Engineer: The target is aspartate 1-decarboxylase: MQRIMLRAKLHRVTVTQADLNYEGSCGIDQDLLDAADMKEFEKIELYNVNNGERFSTYIIKGERGSGEISLNGAAARRAHLGDQLIICTYAPMSDEEIAAYKPKVILVNEKNGIKEIKKF

The starting nanobody, numbered sequentially along its chain, is: QVQLQESGGGLVQPGGSLRLSCAASGFTLSKYWMSWVRQAPGEGREWVSDIHGGGSLTYYADSVKGRFTIARDNVKNTLYLLMDSLKSDDTAVYYCAREYVPYSDENVYEYWGQGTQVTVSS

Computed backbone of the complex, before any changes:
Amino acid sequence: MQRIMLRAKLHRVTVTQADLNYEGSCGIDQDLLDAADMKEFEKIELYNVNNGERFSTYIIKGERGSGEISLNGAAARRAHLGDQLIICTYAPMSDEEIAAYKPKVILVNEKNGIKEIKKF
Amino acid sequence: QVQLQESGGGLVQPGGSLRLSCAASGFTLSKYWMSWVRQAPGEGREWVSDIHGGGSLTYYADSVKGRFTIARDNVKNTLYLLMDSLKSDDTAVYYCAREYVPYSDENVYEYWGQGTQVTVSS
């Protein structure tokens, strides 16, 4: 049996751009992706702390060190510049994988710089 | 090659206004956090203001809130600092800088301009 487990979380990242007319996606600074072991085109779940919206999209790589969290296309309708998001990815895991597994939670500052990588 | 070039500094009387410009080349300004940082004679560097060029998300030091406005023009790839109600305490060399957002809480400036002098004197 596989359970859907939280694999990684970017906690309270700040939206730096919301752009209307492009293909739906979320641009994320590659330093954040590396820290959370997230990959370009991976599905993510986004929770907007400021307005309560919950939505999903896929990752596009942002420039390393830029602090980018950008929402494109339909996703841009779910948040405003400066909103805080919780960005999660989930994975199906067997009981054996769960036993050896620890989720990665990345805490950031107001510019999306990494403050702490929380370990369980 | 990343380059930042400030201009627009000068001598101004208290209460006056100036607009500083920072021409950026070698990178797309709209993708990064950009900052103004100043250094008064004999003092350390003091952060003034930040902007993320993508959507104009901005922050200001308490000492300049309500008097200074950071802005950018992504077509010209240029950063601005609009300074109003200038005081003698604002006398400094003003630098623009591109931030590298680090793994820590510290501001890390990857590239700097050469600075432009602002002097507020009666």
């Amino acid at each position: 049996m596989q359970r859907i487990m939280l694999r990684a979380k970017l906690h309270r990242v700040t939206v730096t751009q919301a752009d209307l007319n492009y293909e739906g996606s979320c641009g994320i600074d590659q330093d954040l992706l590396d820290a959370a072991d997230m990959k370009e085109f991976e599905k993510i779940e986004l929770y907007n702390v400021n307005n309560g919206e919950r939505f999903s999209t896929y990752i596009i790589k942002g420039e390393r060190g830029s602090g980018e969290i950008s929402l494109n296309g339909a996703a841009a309708r779910r948040a405003h510049l400066g909103d805080q998001l919780i960005i999660c990815t989930y994975a199906p895991m067997s009981d054996e994988e769960i036993a050896a597994y620890k989720p990665k939670v990345i805490l950031v500052n107001e510019k999306n710089g990494i403050k702490e990588i929380k370990k369980f | 090659q990343v380059q930042l070039q400030e201009s627009g500094g000068g001598l101004v009387q208290p209460g006056g206004s100036l607009r500083l410009s920072c021409a950026a080349s070698g990178f797309t300004l709209s993708k990064y956090w950009m900052s103004w940082v100043r250094q008064a004679p004999g003092e350390g560097r003091e952060w003034v203001s930040d902007i993320h060029g993508g959507g104009s998300l901005t922050y200001y030091a308490d000492s300049v809130k309500g008097r200074f406005t950071i802005a950018r023009d992504n077509v010209k790839n240029t950063l601005y600092l609009l300074m109003d109600s200038l005081k003698s305490d604002d006398t400094a060399v003003y630098y623009c800088a591109r931030e590298y957002v680090p793994y820590s809480d510290e501001n890390v400036y990857e590239y700097w301009g050469q600075g432009t002098q602002v002097t507020v004197s009666s």

Analyst: Every structure here, and the effect of every substitution, is inferred by computation rather than measured.

Engineer: The first step puts phenylalanine in place of the binder's Tyr103 and asparagine in place of Asp105. These CDR3 residues rest against the target's Ile114 and Lys115, respectively. What happens?

Analyst: Predicted affinity is essentially unchanged, so the starting design remains the baseline. Phe103 still meets Ile114, suggesting that this contact needs no hydroxyl, while Asn105 only grazes the target's Asn109 and Lys115.

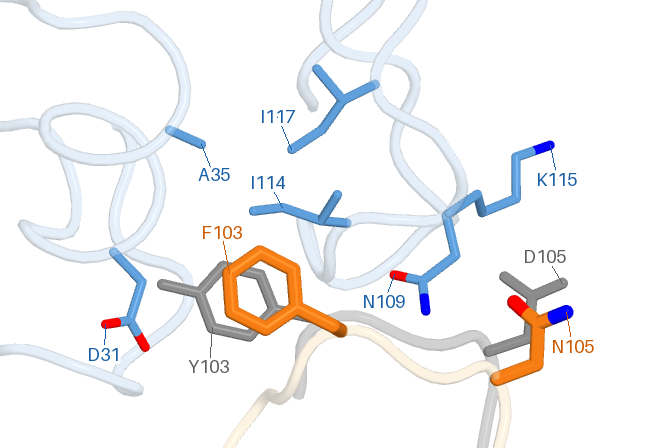
Phenylalanine in place of Tyr103 and asparagine in place of Asp105 near target Ile114 and Lys115, with old side chains gray, new ones orange and target residues blue. Here and below, any dashes link polar atoms that lie close in one sampled model; the discussion ignores those that don't recur across predictions.

Engineer: What about proline in place of both Gly54 in CDR2 and Asn107 in CDR3? The glycine brushes the target's Thr16 and Gln17, and the asparagine brushes its Lys111.

Analyst: Computed binding goes down sharply, and the baseline stays. No reliable pose emerges. Proline restricts the backbone and removes its amide hydrogen, so either loop might lose its shape.

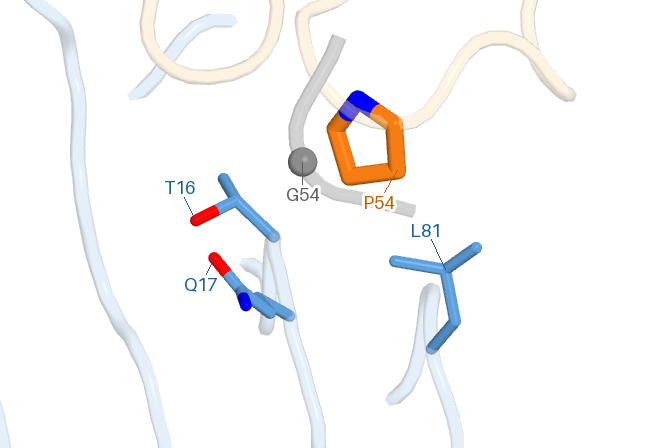
Proline in place of Gly54, with target Thr16, Gln17 and Leu81.

Engineer: Next comes phenylalanine in place of Trp33 in CDR1, and alanine in place of Ser104 in CDR3. Trp33 lies against the target's Lys111 and hydrogen-bonds to its backbone; Ser104 skims target Asn109 and Ile114.

Analyst: Predicted affinity increases, and both substitutions enter the baseline. Phe33 keeps the Lys111 contact without the hydrogen bond, while Ala104 forms a backbone-to-backbone hydrogen bond with Ile114. The smaller ring may fit more easily, or CDR3 may pair better with the target; this step cannot separate the two.

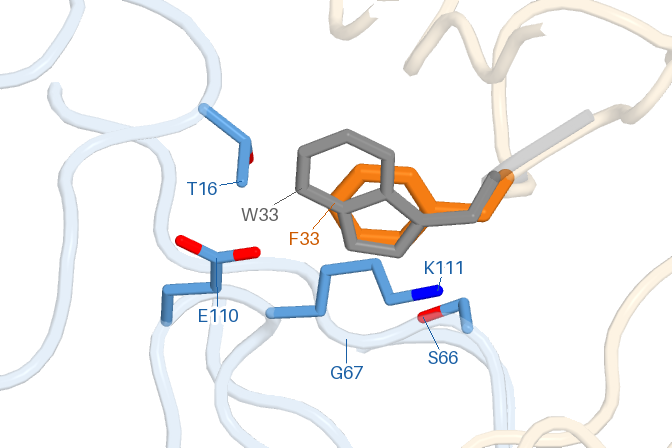
Phenylalanine in place of Trp33, with target Gly67 and Lys111.

Engineer: In CDR2, how do asparagine in place of His52 and aspartate in place of Tyr59 fare? His52 contacts target Thr16 and hydrogen-bonds to the backbone of Ser66. Tyr59 lightly touches target Glu110 and Lys111.

Analyst: This variant is predicted to bind far more weakly and is set aside. Its placement is uncertain, but asparagine may be too short to do the histidine's job, and aspartate could be repelled by Glu110.

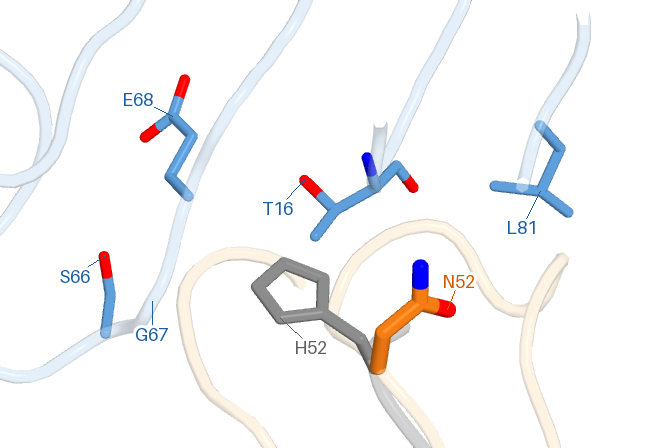
Asparagine in place of His52, overlaid on the baseline pose beside target Thr16 and Ser66.

Engineer: Suppose proline in place of Gly54 comes with glycine in place of Ser56. Both CDR2 residues make only faint contacts, Gly54 with target Thr16 and Gln17, and Ser56 with target Leu81.

Analyst: Predicted affinity decreases steeply, so neither is kept. There is no dependable pose to inspect. Both variants carrying Pro54 fare badly, which casts suspicion on it, though it never appears alone.

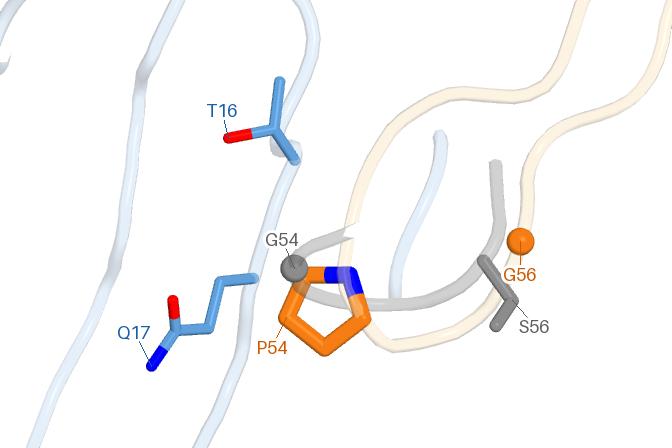
Proline in place of Gly54 and glycine in place of Ser56, with target Thr16 and Gln17.

Engineer: Now take glutamine in place of Lys31 in CDR1 and valine in place of Gly55 in CDR2. Lys31 forms a salt bridge with target Glu63, and Gly55 shares a backbone hydrogen bond with target Thr16.

Analyst: Computed binding goes down a long way, and the baseline holds. The pose shifts: Gln31 only grazes target Gln17, Glu63 and Ser66, Val55 finds no lasting contact, and binder Leu57 leaves target Leu81. Losing the charge may hurt, as may forcing a branched residue into a turn suited to glycine.

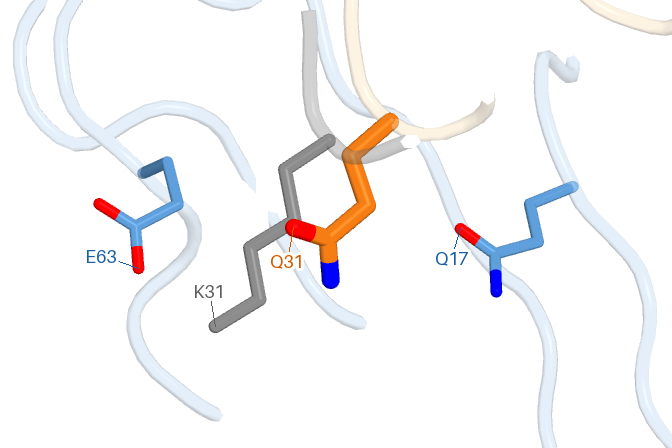
Glutamine in place of Lys31, with target Gln17 and Glu63.

Engineer: And tyrosine in place of the binder's Phe33, with isoleucine in place of Gly54? The ring sits against target Lys111, while the glycine just reaches target Thr16 and Gln17.

Analyst: The pair is predicted to bind more weakly and is dropped. Tyr33 keeps the Lys111 contact and Ile54 leans on Gln17, but binder Gly55 loses its bond to Thr16, and binder Lys31 no longer rests on target Glu63. Bulk at position 54 may displace the neighboring backbone.

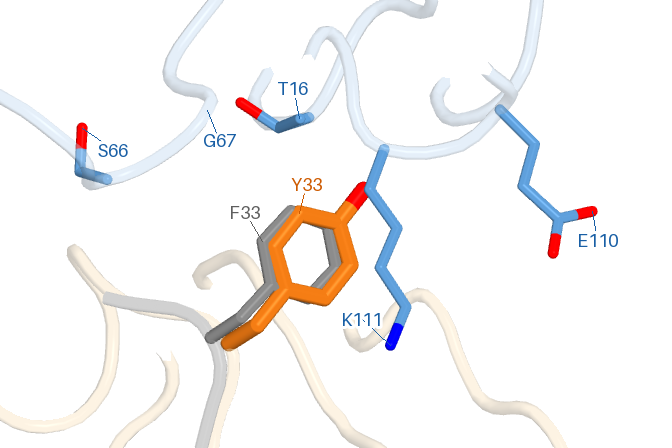
Tyrosine in place of Phe33, with target Ser66, Gly67 and Lys111.

Engineer: What follows from isoleucine in place of Leu57 in CDR2 and glutamine in place of Tyr100 in CDR3? Leu57 nestles against target Thr16 and Leu81. Tyr100 hydrogen-bonds to target Asp31 and covers its Gly65.

Analyst: There is a large decrease in predicted affinity, leaving the baseline as it is. The complex has no trustworthy pose. Glutamine lacks the flat ring that can lie over a glycine, and isoleucine branches closer to the backbone, so either could spoil the fit.

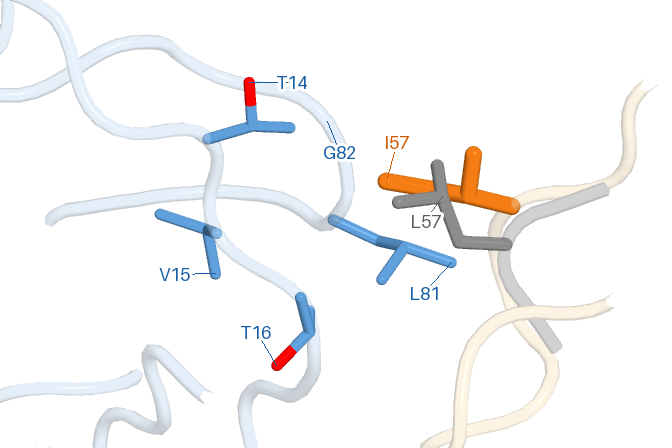
Isoleucine in place of Leu57, overlaid on the baseline pose beside target Thr14, Thr16 and Leu81.

Engineer: Within CDR3, consider lysine in place of Tyr103 and serine in place of Asn107. Tyr103 lies on target Ile114, and Asn107 makes glancing contact with target Lys111.

Analyst: Computed binding goes up, making this the baseline. Lys103 still meets Ile114, presumably through its hydrocarbon stem, and Ser107 has no persistent partner. Elsewhere, binder Leu57 gains contact with target Thr14. The contacts at the substituted positions do not explain the gain.

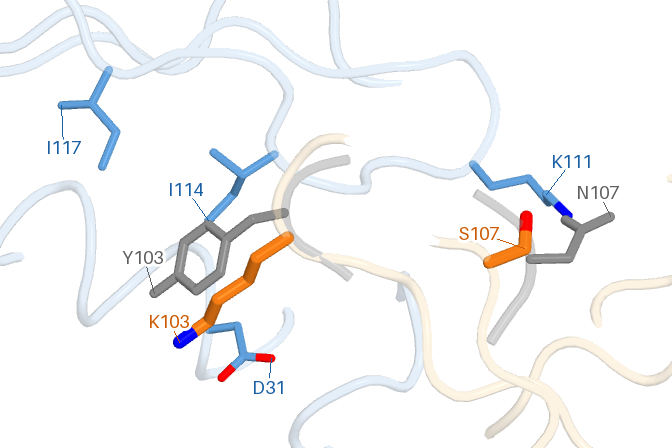
Lysine in place of Tyr103 and serine in place of Asn107, with target Asp31, Lys111 and Ile114.

Engineer: This step has tyrosine in place of Phe33 and aspartate in place of the binder's own Glu110, in CDR3. Phe33 now touches target Gly67 and Lys111; the glutamate has no stable target contact.

Analyst: Predicted affinity decreases greatly, and neither carries forward. Tyr33 retains Lys111 but loses Gly67. Binder Tyr59 loses its hold on the target's Glu110, and binder Leu57 leaves target Thr14. Both Tyr33 variants decline, hinting that the hydroxyl is hard to accommodate, although the aspartate could act indirectly.

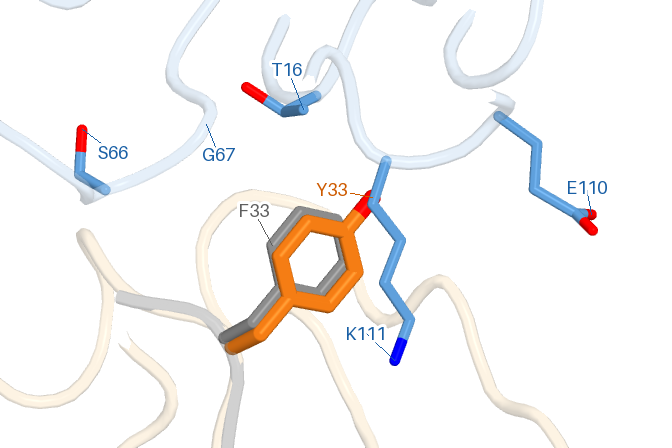
Tyrosine in place of Phe33, with target Gly67, Glu110 and Lys111.

Engineer: How about phenylalanine in place of Tyr59 in CDR2 and glycine in place of Val101 in CDR3? Tyr59 lies along target Glu110 and Lys111, hydrogen-bonding to the former's backbone. Val101 covers target Gly65 and Gly67, with a backbone bond to Gly65.

Analyst: Computed binding goes down, so the baseline stands. Phe59 keeps both neighbors but lacks the hydrogen bond, while Gly101 keeps only its backbone bond. Binder Tyr100 loses target Arg64, although binder Ser107 gains a hydrogen bond to Lys111. The missing hydroxyl, the missing valine side chain or both may be responsible.

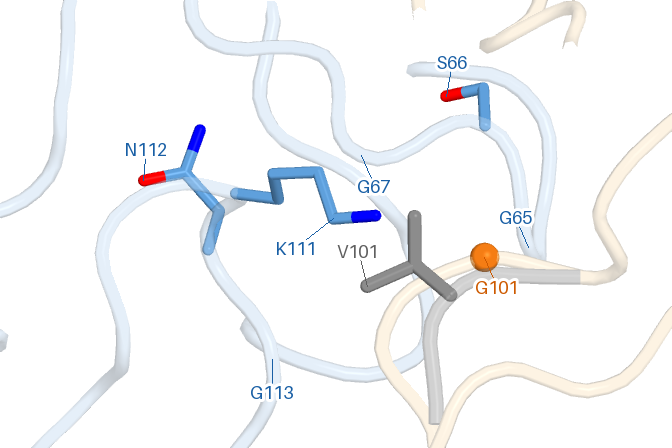
Glycine in place of Val101, with target Gly65, Gly67 and Gly113.

Engineer: Next is leucine in place of Tyr32 in CDR1 and asparagine in place of Leu57 in CDR2. Tyr32 rests on target Glu63 and Ser66, and Leu57 on target Thr14, Thr16 and Leu81.

Analyst: The variant is predicted to bind much more weakly and is discarded. It cannot be placed with confidence. Polar asparagine probably suits that patch of methyl groups poorly, and leucine may not replace the tyrosine's broad face.

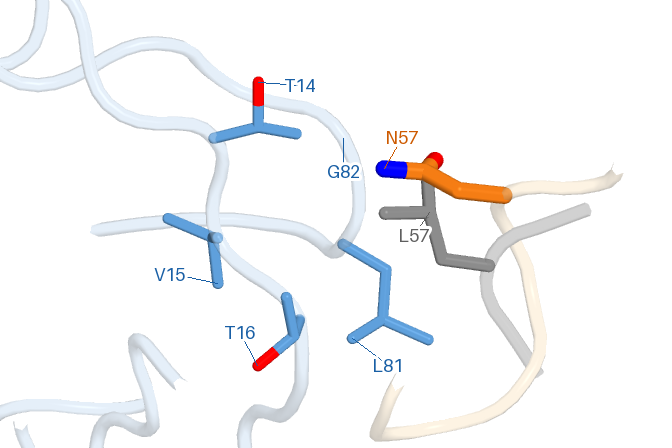
Asparagine in place of Leu57, with target Thr14, Thr16 and Leu81.

Engineer: What of lysine in place of Pro102 and tyrosine in place of Lys103, both in CDR3? Pro102 makes a backbone hydrogen bond with target Ile114, which Lys103 also touches.

Analyst: Predicted affinity increases greatly, and both join the baseline. Lys102 preserves the backbone bond and reaches target Asp31, while Tyr103 lies on Ile114. A positive side chain beside that aspartate is a plausible reason, though no salt bridge is evident and the restored tyrosine may contribute.

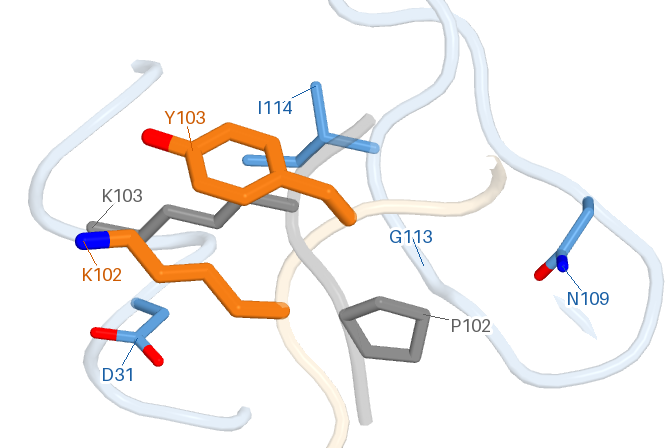
Lysine in place of Pro102 and tyrosine in place of Lys103, with target Asp31 and Ile114.

Engineer: Then comes glutamine in place of His52 in CDR2 and tryptophan in place of Glu99 in CDR3. His52 still engages target Thr16 and Ser66, and Glu99 forms a salt bridge with target Lys111.

Analyst: Computed binding goes down heavily; the baseline is retained. Gln52 touches Thr16 without bonding to Ser66, and Trp99 meets Lys111 without pairing its charge. Binder Val101 gains Lys111 and Leu57 trades target Thr14 for Gly82, but binder Phe33 loses target Gly67 and Gly55 its Thr16 bond. Added nonpolar contact apparently cannot make up for the lost polar pairings.

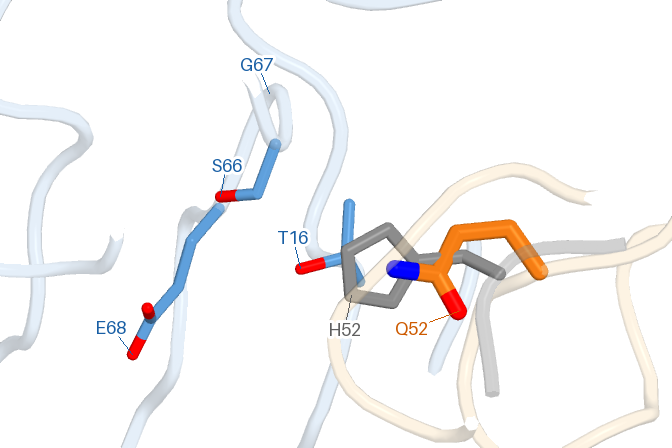
Glutamine in place of His52, with target Thr16 and Ser66.

Engineer: What if the binder has glutamine in place of Phe33 and histidine in place of Gly54? Phe33 contacts target Gly67 and Lys111, and Gly54 skims target Thr16 and Gln17.

Analyst: It is predicted to bind far more weakly, so neither stays. Gln33 holds only Lys111, which binder Val101 now touches too, and His54 presses against target Gln17 and Leu81. Binder Lys31, Gly55 and Leu57 lose their respective interactions with target Glu63, Thr16 and Thr14. The resemblance to Ile54 suggests crowding, perhaps compounded by the missing ring at 33.

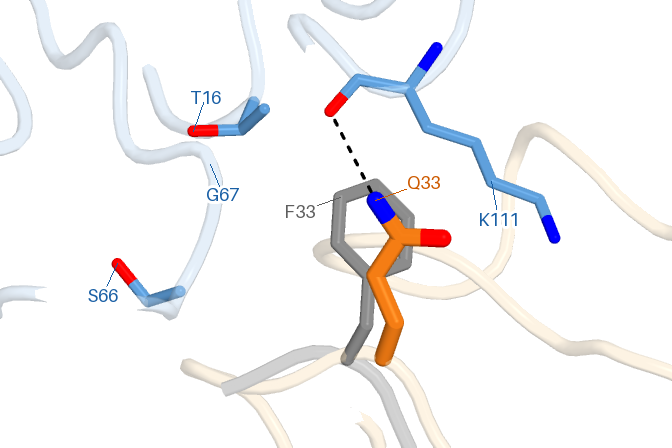
Glutamine in place of Phe33, with target Gly67 and Lys111.

Engineer: Consider leucine in place of the binder's Gly54 and asparagine in place of Lys102. Gly54 has those same light contacts, while Lys102 meets target Asp31 and bonds to the backbone of target Ile114.

Analyst: Predicted affinity decreases sharply, and the baseline remains. With no credible pose, contacts offer no explanation. Every replacement of Gly54 accompanies a decline, although removing the charge near Asp31 could also matter.

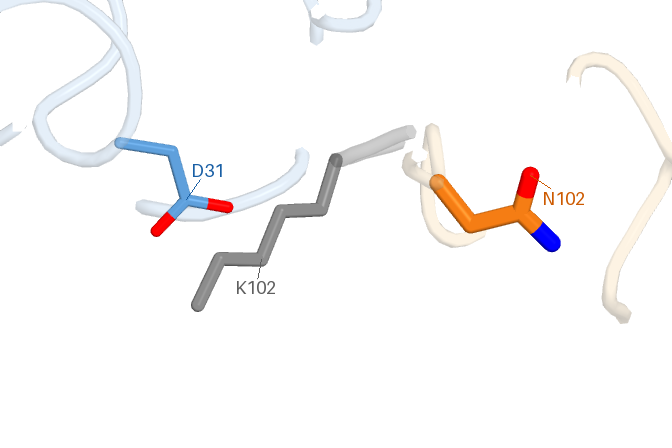
Asparagine in place of Lys102, with target Asp31.

Engineer: And lysine in place of the binder's His52, with leucine in place of Lys102? His52 touches target Thr16 and bonds to Ser66; Lys102 touches target Asp31 and bonds to Ile114.

Analyst: Computed binding goes down by a wide margin, and the pair is not kept. Both new residues preserve those contacts, yet binder Gly55 loses its Thr16 bond, and binder Tyr59 loses its bond to target Glu110 and its contact with Lys111. The longer Lys52 may unsettle CDR2, and leucine cannot complement the aspartate's charge.

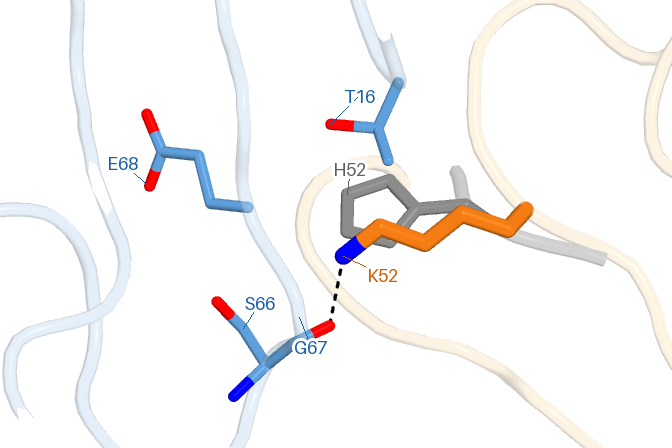
Lysine in place of His52, with target Thr16, Ser66 and Glu68.

Engineer: Which design ranks highest overall?

Analyst: The baseline carrying Phe33, Lys102, Ala104 and Ser107, with Tyr103 restored, has a confidently modelled interface and is predicted to bind far more tightly than the start: QVQLQESGGGLVQPGGSLRLSCAASGFTLSKYFMSWVRQAPGEGREWVSDIHGGGSLTYYADSVKGRFTIARDNVKNTLYLLMDSLKSDDTAVYYCAREYVKYADESVYEYWGQGTQVTVSS

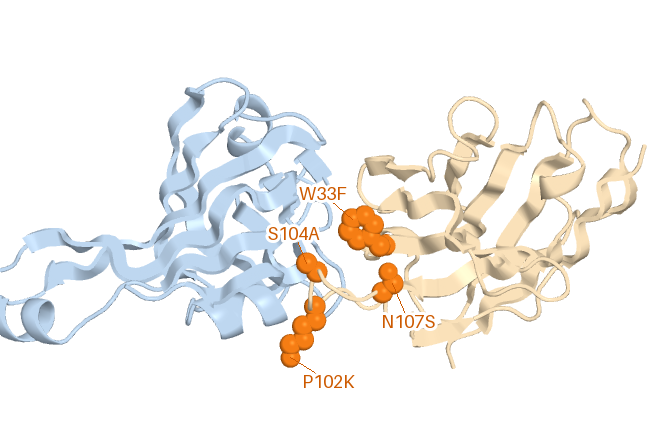
The final complex, with the target pale blue, the binder pale orange and side chains that differ from the start as orange spheres.

Engineer: So what does this target want from a binder?

Analyst: The predictions favor backbone pairing: binder Gly55 with target Thr16, Val101 with target Gly65, and positions 102 and 104 with target Ile114. They also favor complementary charges, with binder Asp50 and Glu99 around target Lys111, and lysines at 31 and 102 near target Glu63 and Asp31.

Among the binder's other side chains, they favor phenylalanine at 33, histidine at 52, leucine at 57, valine at 101 and a small alanine at 104. Tyrosines at 32, 59 and 100 supply broad rings, the latter two with hydrogen bonds, while position 103 appears more tolerant.

They disfavor replacing Gly54 or Gly55, adding polarity at 33 or 57, and trading hydrogen bonds or salt bridges for bulk. Because the substitutions come in pairs, each preference for a single position remains an inference.